Side-chain edits in a minibinder against beta-hydroxyacyl-ACP dehydratase

The target is beta-hydroxyacyl-ACP dehydratase from an unclassified member of the Nitrospirota.

Target sequence: MAGPAREGAALRARFQFPPEFIGFQGHFPQKKILPGVCQIQLVLSMLEKETLKQIALKEVVLAKYFSPVFPDEEIVCVIGDIGNGAGEHVLKAAISKGAAKVAELKLKVVLAGGKKA

Starting binder sequence: DNFGFRIRVTDDNKEEAKKQIEEFLDRREEYFKDNPEVVKFIKELREFARKLLSLKLKDVEFWF

Predicted complex (target, then binder):
């Protein structure tokens, strides 16, 4: 239901991970947080779902994390203008939890032909 | 605060950072060794981290 949606040139989606999510189960018991690398995977998955194209990550220009994400907290992920066409794109993504900043990402990606497994 | 493992990585410190990341994931995998689903996830996390570390990295934090 809460899949990616266009807001102008940007993509926006909401995510919420229950305590049973494996990313929390593999974290030490006292400080369960959504791993930063999972947040990068979220952004790539959003883009694949919207474009129906395979996304190859070529460079991580920036990845900064400002707040932890705990179980059951809703986050909003916004990917800026993703352009059209094949080739290399630099995408900017921001993840927030209410008014609080969670992450800033800048990724170089290549959008290829149809999605592969 | 103790919110997992966090390290800033650039192309300049990538080899040292990789060592620290691998050592951390080794400890986490040992801690969860009796839970196969968690071990599988940790191995997947390790593989993705290795992929990221194979790329050009300008100003990147890893937070596990």
């Amino acid at each position: 239901m809460a899949g990616p949606a266009r807001e102008g040139a940007a993509l926006r989606a909401r995510f919420q991970f229950p305590p049973e999510f494996i990313g929390f189960q593999g974290h030490f018991p006292q400080k369960k947080i959504l791993p930063g690398v999972c947040q990068i995977q979220l952004v790539l998955s959003m883009l694949e779902k919207e474009t129906l194209k395979q996304i190859a990550l070529k460079e991580v220009v920036l990845a900064k994390y400002f707040s932890p994400v705990f179980p059951d907290e809703e986050i909003v992920c916004v990917i800026g203008d993703i352009g059209n066409g094949a080739g290399e794109h630099v995408l900017k993504a921001a993840i927030s939890k209410g008014a609080a900043k969670v992450a800033e990402l800048k990724l170089k990606v290549v959008l290829a032909g149809g999605k592969k497994a | 605060d103790n919110f997992g493992f966090r390290i800033r990585v650039t192309d300049d410190n990538k080899e040292e950072a990789k060592k620290q990341i691998e050592e951390f994931l080794d400890r986490r995998e040992e801690y969860f060794k009796d839970n196969p689903e968690v071990v599988k996830f940790i191995k997947e996390l390790r593989e993705f981290a290795r992929k990221l570390l194979s790329l050009k990295l300008k100003d990147v934090e890893f937070w596990f």

Every structure and outcome described here is a computed prediction, and none has been tested by experiment.

The first mutant carries L55V and E61D and is expected to be a stronger binder than the starting design. In a binder loop, Val55 rests against target Leu57, Lys58 and Glu59, as leucine did. In the binder's second strand, Asp61 keeps the backbone hydrogen bond to target Ala63 and gains a salt bridge to target Lys64. The shorter acid may place its charge better, though the two edits are not tested separately. This mutant becomes the reference, the design on which further edits are made and against which they are judged.

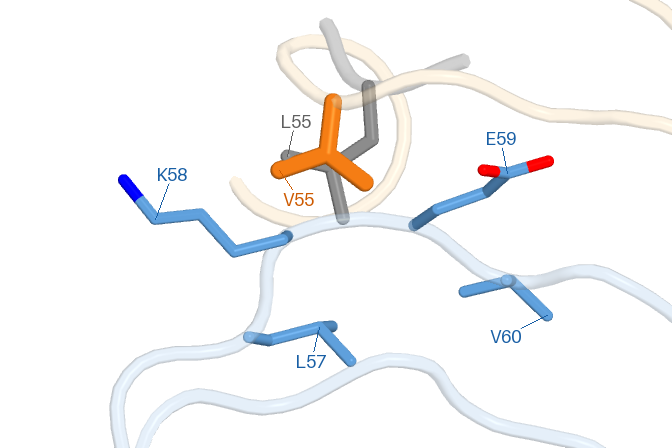
L55V, with the old side chain in gray, the new one in orange, and target Leu57, Lys58, Glu59 and Val60 in blue. Dashes in these pictures mark polar contacts in a single prediction; the description keeps to bonds found in a majority of the models.

With R8H and R28L, computed binding goes down. His8, in the binder's first strand, removes a positive charge near target Lys64. In its first helix, however, Arg28 lay against target Gly26 and His27 and hydrogen-bonded to the Gly26 backbone, whereas leucine only grazes that loop. This loss may outweigh any relief from repulsion, and neither edit is kept.

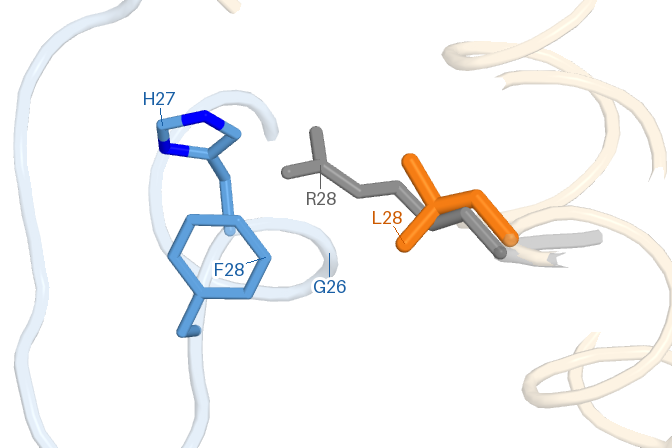
R28L beside target Gly26, His27 and Phe28.

The pair G4T and K56P is expected to help. Binder Thr4 only brushes target His27 and Ile33. Binder Pro56 preserves lysine's contact with target Glu59 and its backbone hydrogen bond to target Val60. Proline may stiffen the loop in a suitable shape, but the contacts at these positions change too little to explain the gain. Both edits join the reference.

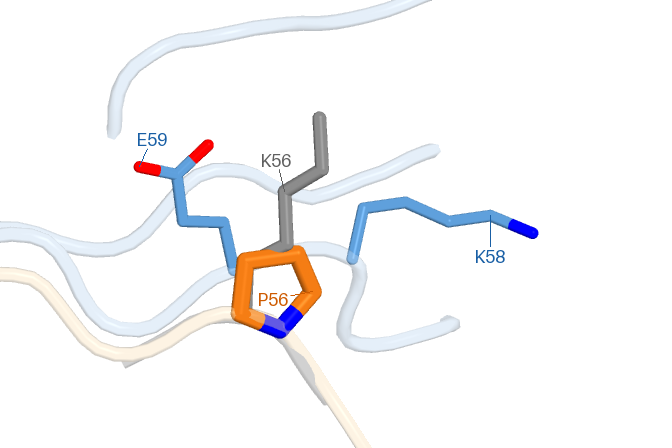
K56P next to target Lys58 and Glu59.

Combining Y31N, L52G, K58R and D61L is computed to be highly unfavorable. No reliable bound arrangement emerges, so only the old contacts offer clues. Binder Leu52, in the second helix, covered target Val37 and Ile40, which glycine cannot do, and leucine cannot replace the salt bridge from binder Asp61 to target Lys64. Any of the edits could contribute, and all are dropped.

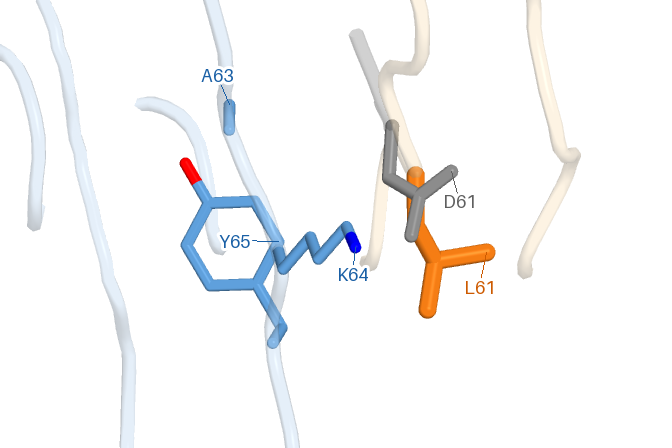
D61L with target Ala63, Lys64 and Tyr65.

N2H with F32S leaves computed binding about the same. Binder His2 settles against target Phe28, while serine at binder position 32 gives up the contacts that phenylalanine made with target Gly26 and His27. The changes may offset each other, or both may matter little. The reference stays as it is.

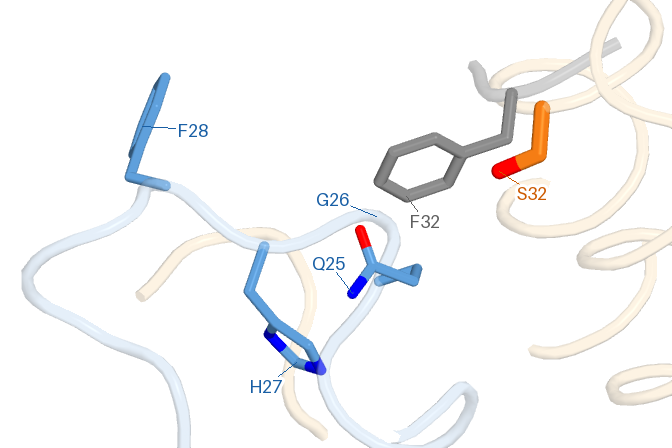
F32S near target Gln25, Gly26, His27 and Phe28.

A mutant bearing F41W, L57K, D59R and D61V is expected to be a much weaker binder. Its position on the target is uncertain. Binder Asp59 and Asp61 both formed salt bridges with target Lys64, so removing them and adding an arginine plausibly turns attraction into repulsion. The other edits enlarge one nonpolar contact residue and put a charge on another, and may share the blame. None is retained.

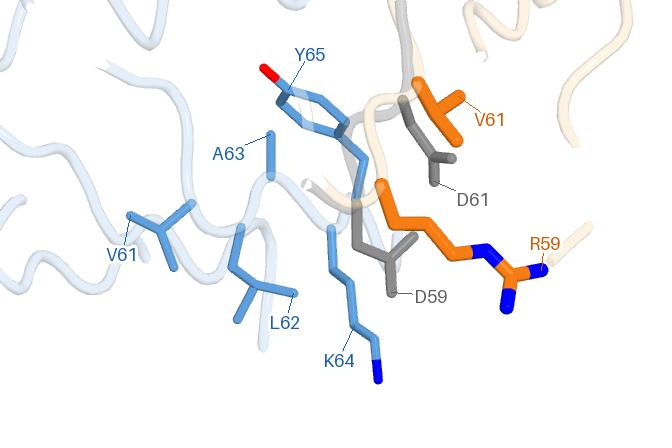
D59R and D61V along target residues Val61 to Tyr65.

Computed binding goes up with N2H, R8H, F41Y and L45M. In the binder's second helix, Leu45 scarcely reached the target, whereas the longer, flexible Met45 lies against target Pro35 and Val37. Binder Tyr41 still meets target Ile22 and Gly23 but loses Cys38. Binder His8 removes the like charge near target Lys64, and His2 makes no lasting contact. Better nonpolar filling and less repulsion are both plausible causes, and all four edits pass into the reference.

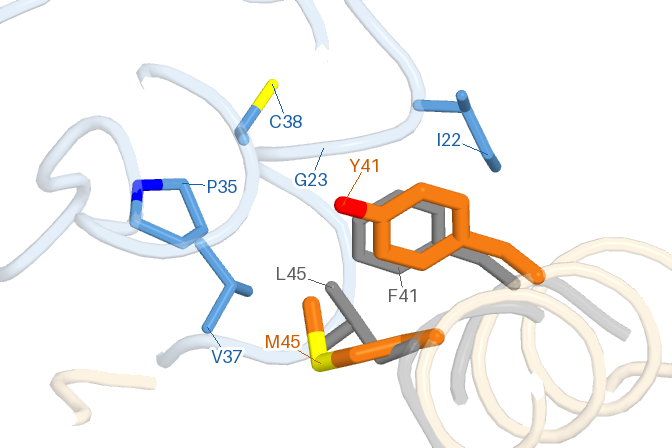
F41Y and L45M among target Ile22, Gly23, Pro35, Val37 and Cys38.

Y41F and E47K together are computed to be roughly neutral. Binder Phe41 regains target Cys38, and binder position 47 has no persistent contact with either charge. The tyrosine hydroxyl therefore seems dispensable, which suggests that the preceding gain came from the other edits. The reference keeps Tyr41 and Glu47.

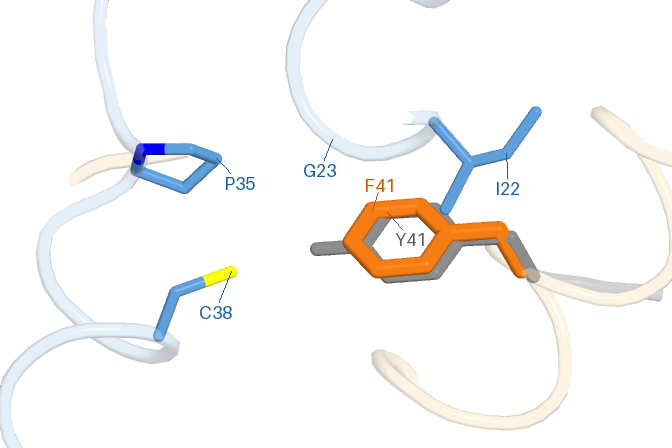
Y41F with target Ile22, Gly23, Pro35 and Cys38.

V55F with K58M is expected to hurt badly, and the binder can no longer be placed with confidence. Its Val55 sat against target Leu57, Lys58 and Glu59, where a phenyl ring may be too bulky. Its own Lys58 lay along target Glu59 and Val61, so methionine also removes a positive charge beside an acid. Both edits are discarded.

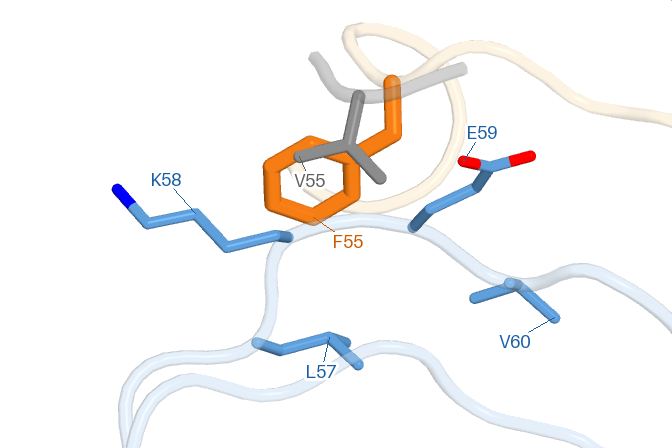
V55F beside target Leu57, Lys58, Glu59 and Val60.

Under L52R and D61S, computed binding goes down sharply, with no dependable complex to inspect. Arginine brings a charge to the spot where binder Leu52 touched the nonpolar target Ile40, and serine lacks the charge that paired with target Lys64. Either could be costly, and the reference is unchanged.

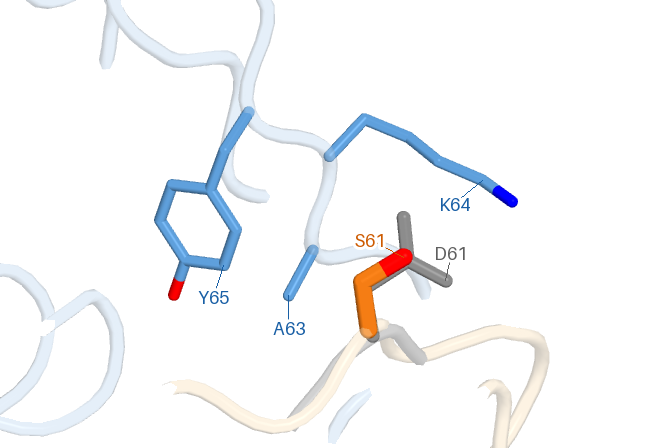
D61S, with the mutant laid onto the reference's pose, near target Ala63, Lys64 and Tyr65.

The mutant with F32W and F48Y is expected to be a weaker binder. Binder Trp32 adds a hydrogen bond to the backbone of target Gly26. But where binder Phe48 spanned Val37, Ile40, Gln41 and Leu44 on a target helix, tyrosine retains only Val37, and binder Trp63 and Phe64 lose contacts nearby. A hydroxyl may suit this largely nonpolar patch poorly. Neither edit is adopted.

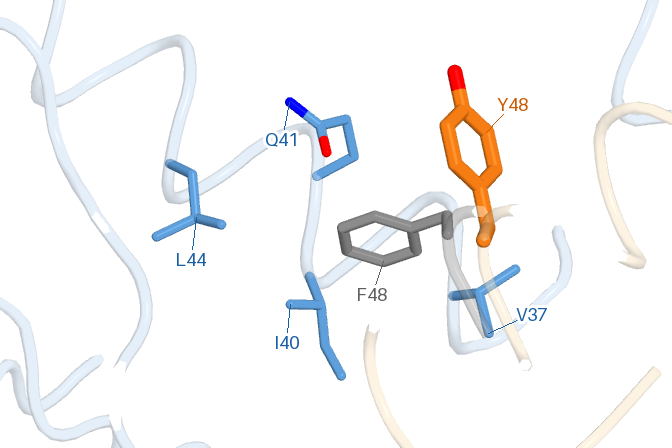
F48Y facing target Val37, Ile40, Gln41 and Leu44.

H8M and D61N are computed to be unfavorable. Binder position 8 has little contact before or after. Binder Asn61 matches aspartate in size and keeps the backbone bond to target Ala63 and the contact with Tyr65, but loses the salt bridge to Lys64. This points to the charge as important, although binder Arg6 also loses its hydrogen bond to the target Tyr65 backbone. The reference stands.

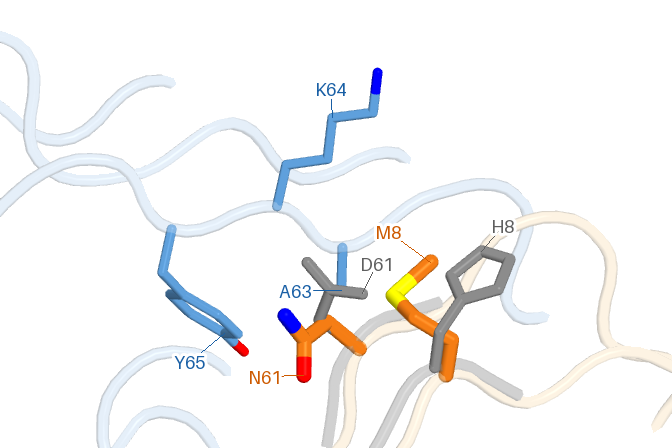
D61N and H8M with target Ala63, Lys64 and Tyr65.

Introducing V55Y and D61T sends computed binding far down. Binder Tyr55 touches target Leu57 and Lys58 but, despite its size, no longer Glu59. Binder Thr61 maintains the backbone pairing without the salt bridge to target Lys64. A poorer loop fit may compound the missing charge, and the mutant is set aside.

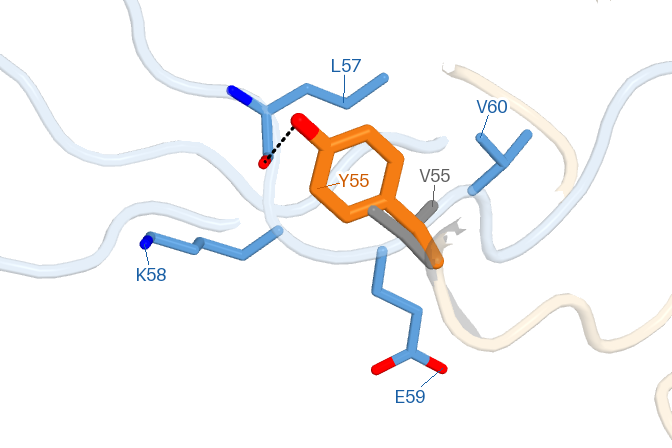
V55Y alongside target Leu57, Lys58, Glu59 and Val60.

Together, Y31M, F32H, F48S and V55D are expected to hurt greatly. The prediction settles on no trustworthy binding mode. Serine is too small to cover the target helix as binder Phe48 did, and aspartate at binder position 55 would sit near the like-charged target Glu59. These seem likelier causes than the edits at binder positions 31 and 32, which had little contact to lose. None is carried forward.

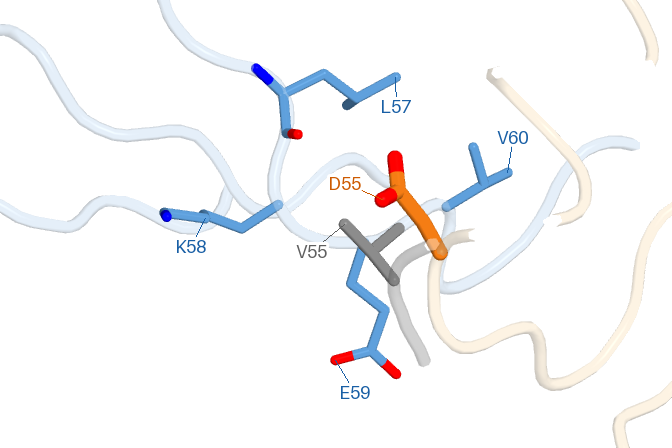
V55D with target Leu57, Lys58, Glu59 and Val60.

D59Y with D61W is computed to be strongly unfavorable. The binder's second strand keeps its backbone hydrogen bonds to target Val61 and Ala63, but both salt bridges to Lys64 disappear, as does the bond from binder Arg6 to target Tyr65. Backbone pairing and large rings apparently cannot make up for the acids, which remain in the reference.

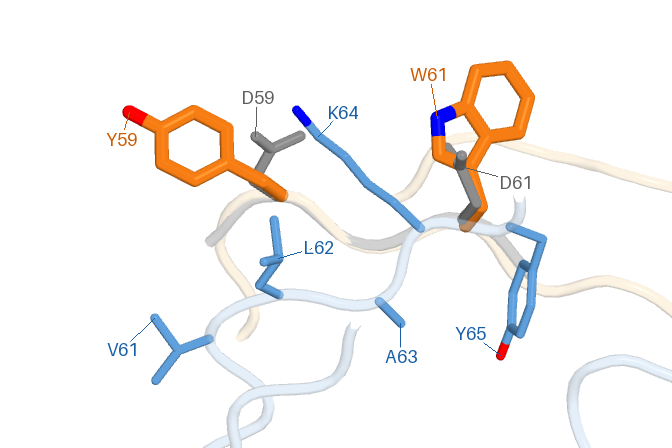
D59Y and D61W along target residues Val61 to Tyr65.

A much weaker binder is expected from L52E, V55L, L57H and F64L, and its placement is unresolved. Binder Leu52, Leu57 and Phe64 made nonpolar contacts with target Ile40, Val60 and Val37, respectively, and their replacements are charged, more polar or smaller. Leucine at binder position 55 was accommodated in the starting design, so it is a less likely cause. These edits are also dropped.

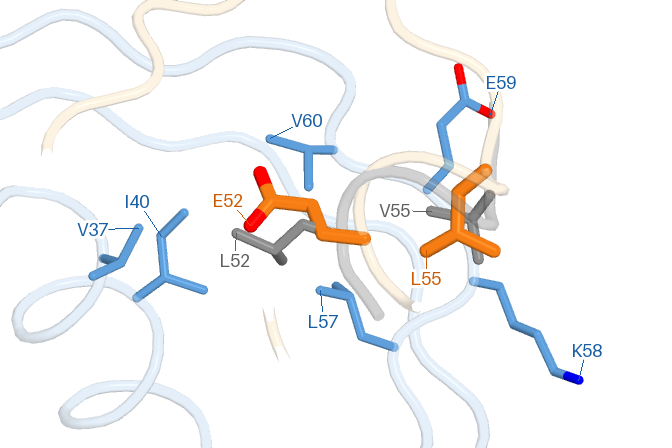
V55L and L52E near target Val37, Ile40 and Leu57 to Val60.

With F48Y and K58Q, computed binding goes down. Binder Gln58 hydrogen-bonds to target Glu59 and preserves the backbone pairing. Binder Tyr48, however, loses target Leu44, and binder Met45 and Trp63 lose interactions with target Val37. Both mutants containing F48Y thus cover less of the target helix, which implicates the hydroxyl without isolating it. Neither edit is kept.

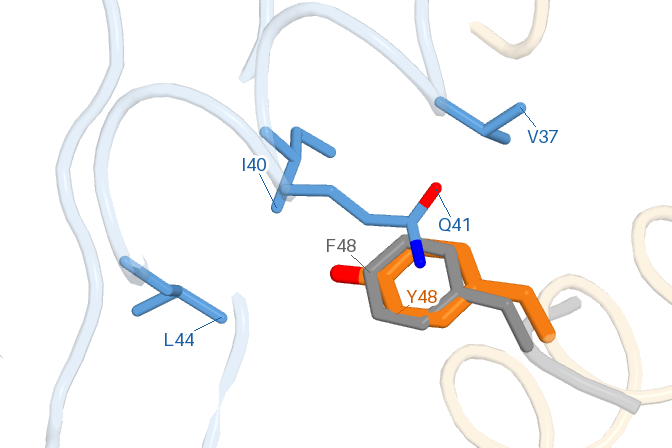
F48Y beside target Val37, Ile40, Gln41 and Leu44.

The best design overall is the seventh mutant, which differs from the start by N2H, G4T, R8H, F41Y, L45M, L55V, K56P and E61D. It is expected to be a far stronger binder than the starting design, and its interface is predicted with confidence.

Final binder sequence: DHFTFRIHVTDDNKEEAKKQIEEFLDRREEYFKDNPEVVKYIKEMREFARKLLSVPLKDVDFWF

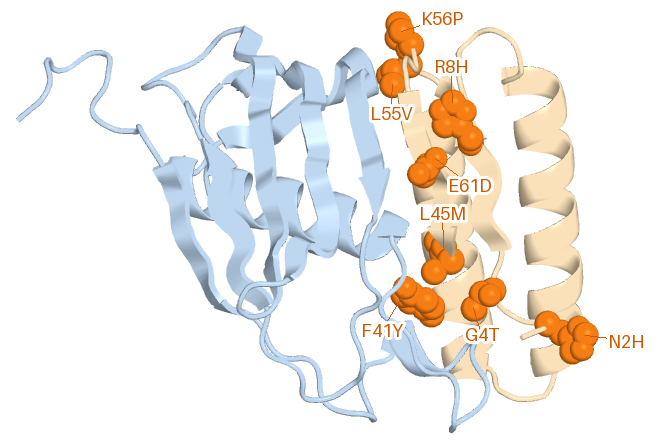
The final complex, with the target in pale blue, the binder in pale orange and the side chains that differ from the start as orange spheres.

The predictions favor a binder that pairs its backbone with the target strand from Val60 to Ala63 and offers target Lys64 aspartates at binder positions 59 and 61. Every mutant lacking an acid at position 61 fares worse, although each carries other edits too. In the binder loop leading into this pairing, the favored combination is a compact Val55, then Pro56, a nonpolar Leu57 and a Lys58 beside target Glu59.

They also favor nonpolar cover for the target surface from Pro35 to Leu44, supplied by binder Met45, Phe48, Leu52 and Phe64. Binder Trp63, never varied, lies against target Ile33, Gly36, Tyr65 and Pro68. Binder position 41 appears to accept either phenylalanine or tyrosine, and positions 2, 32 and 47 seem tolerant.

With the caution that edits always come in groups, the predictions argue against losing the binder's acids near target Lys64, placing an aromatic or acidic residue at binder position 55, putting glycine or a charge at position 52, or exchanging Phe48 for a more polar side chain.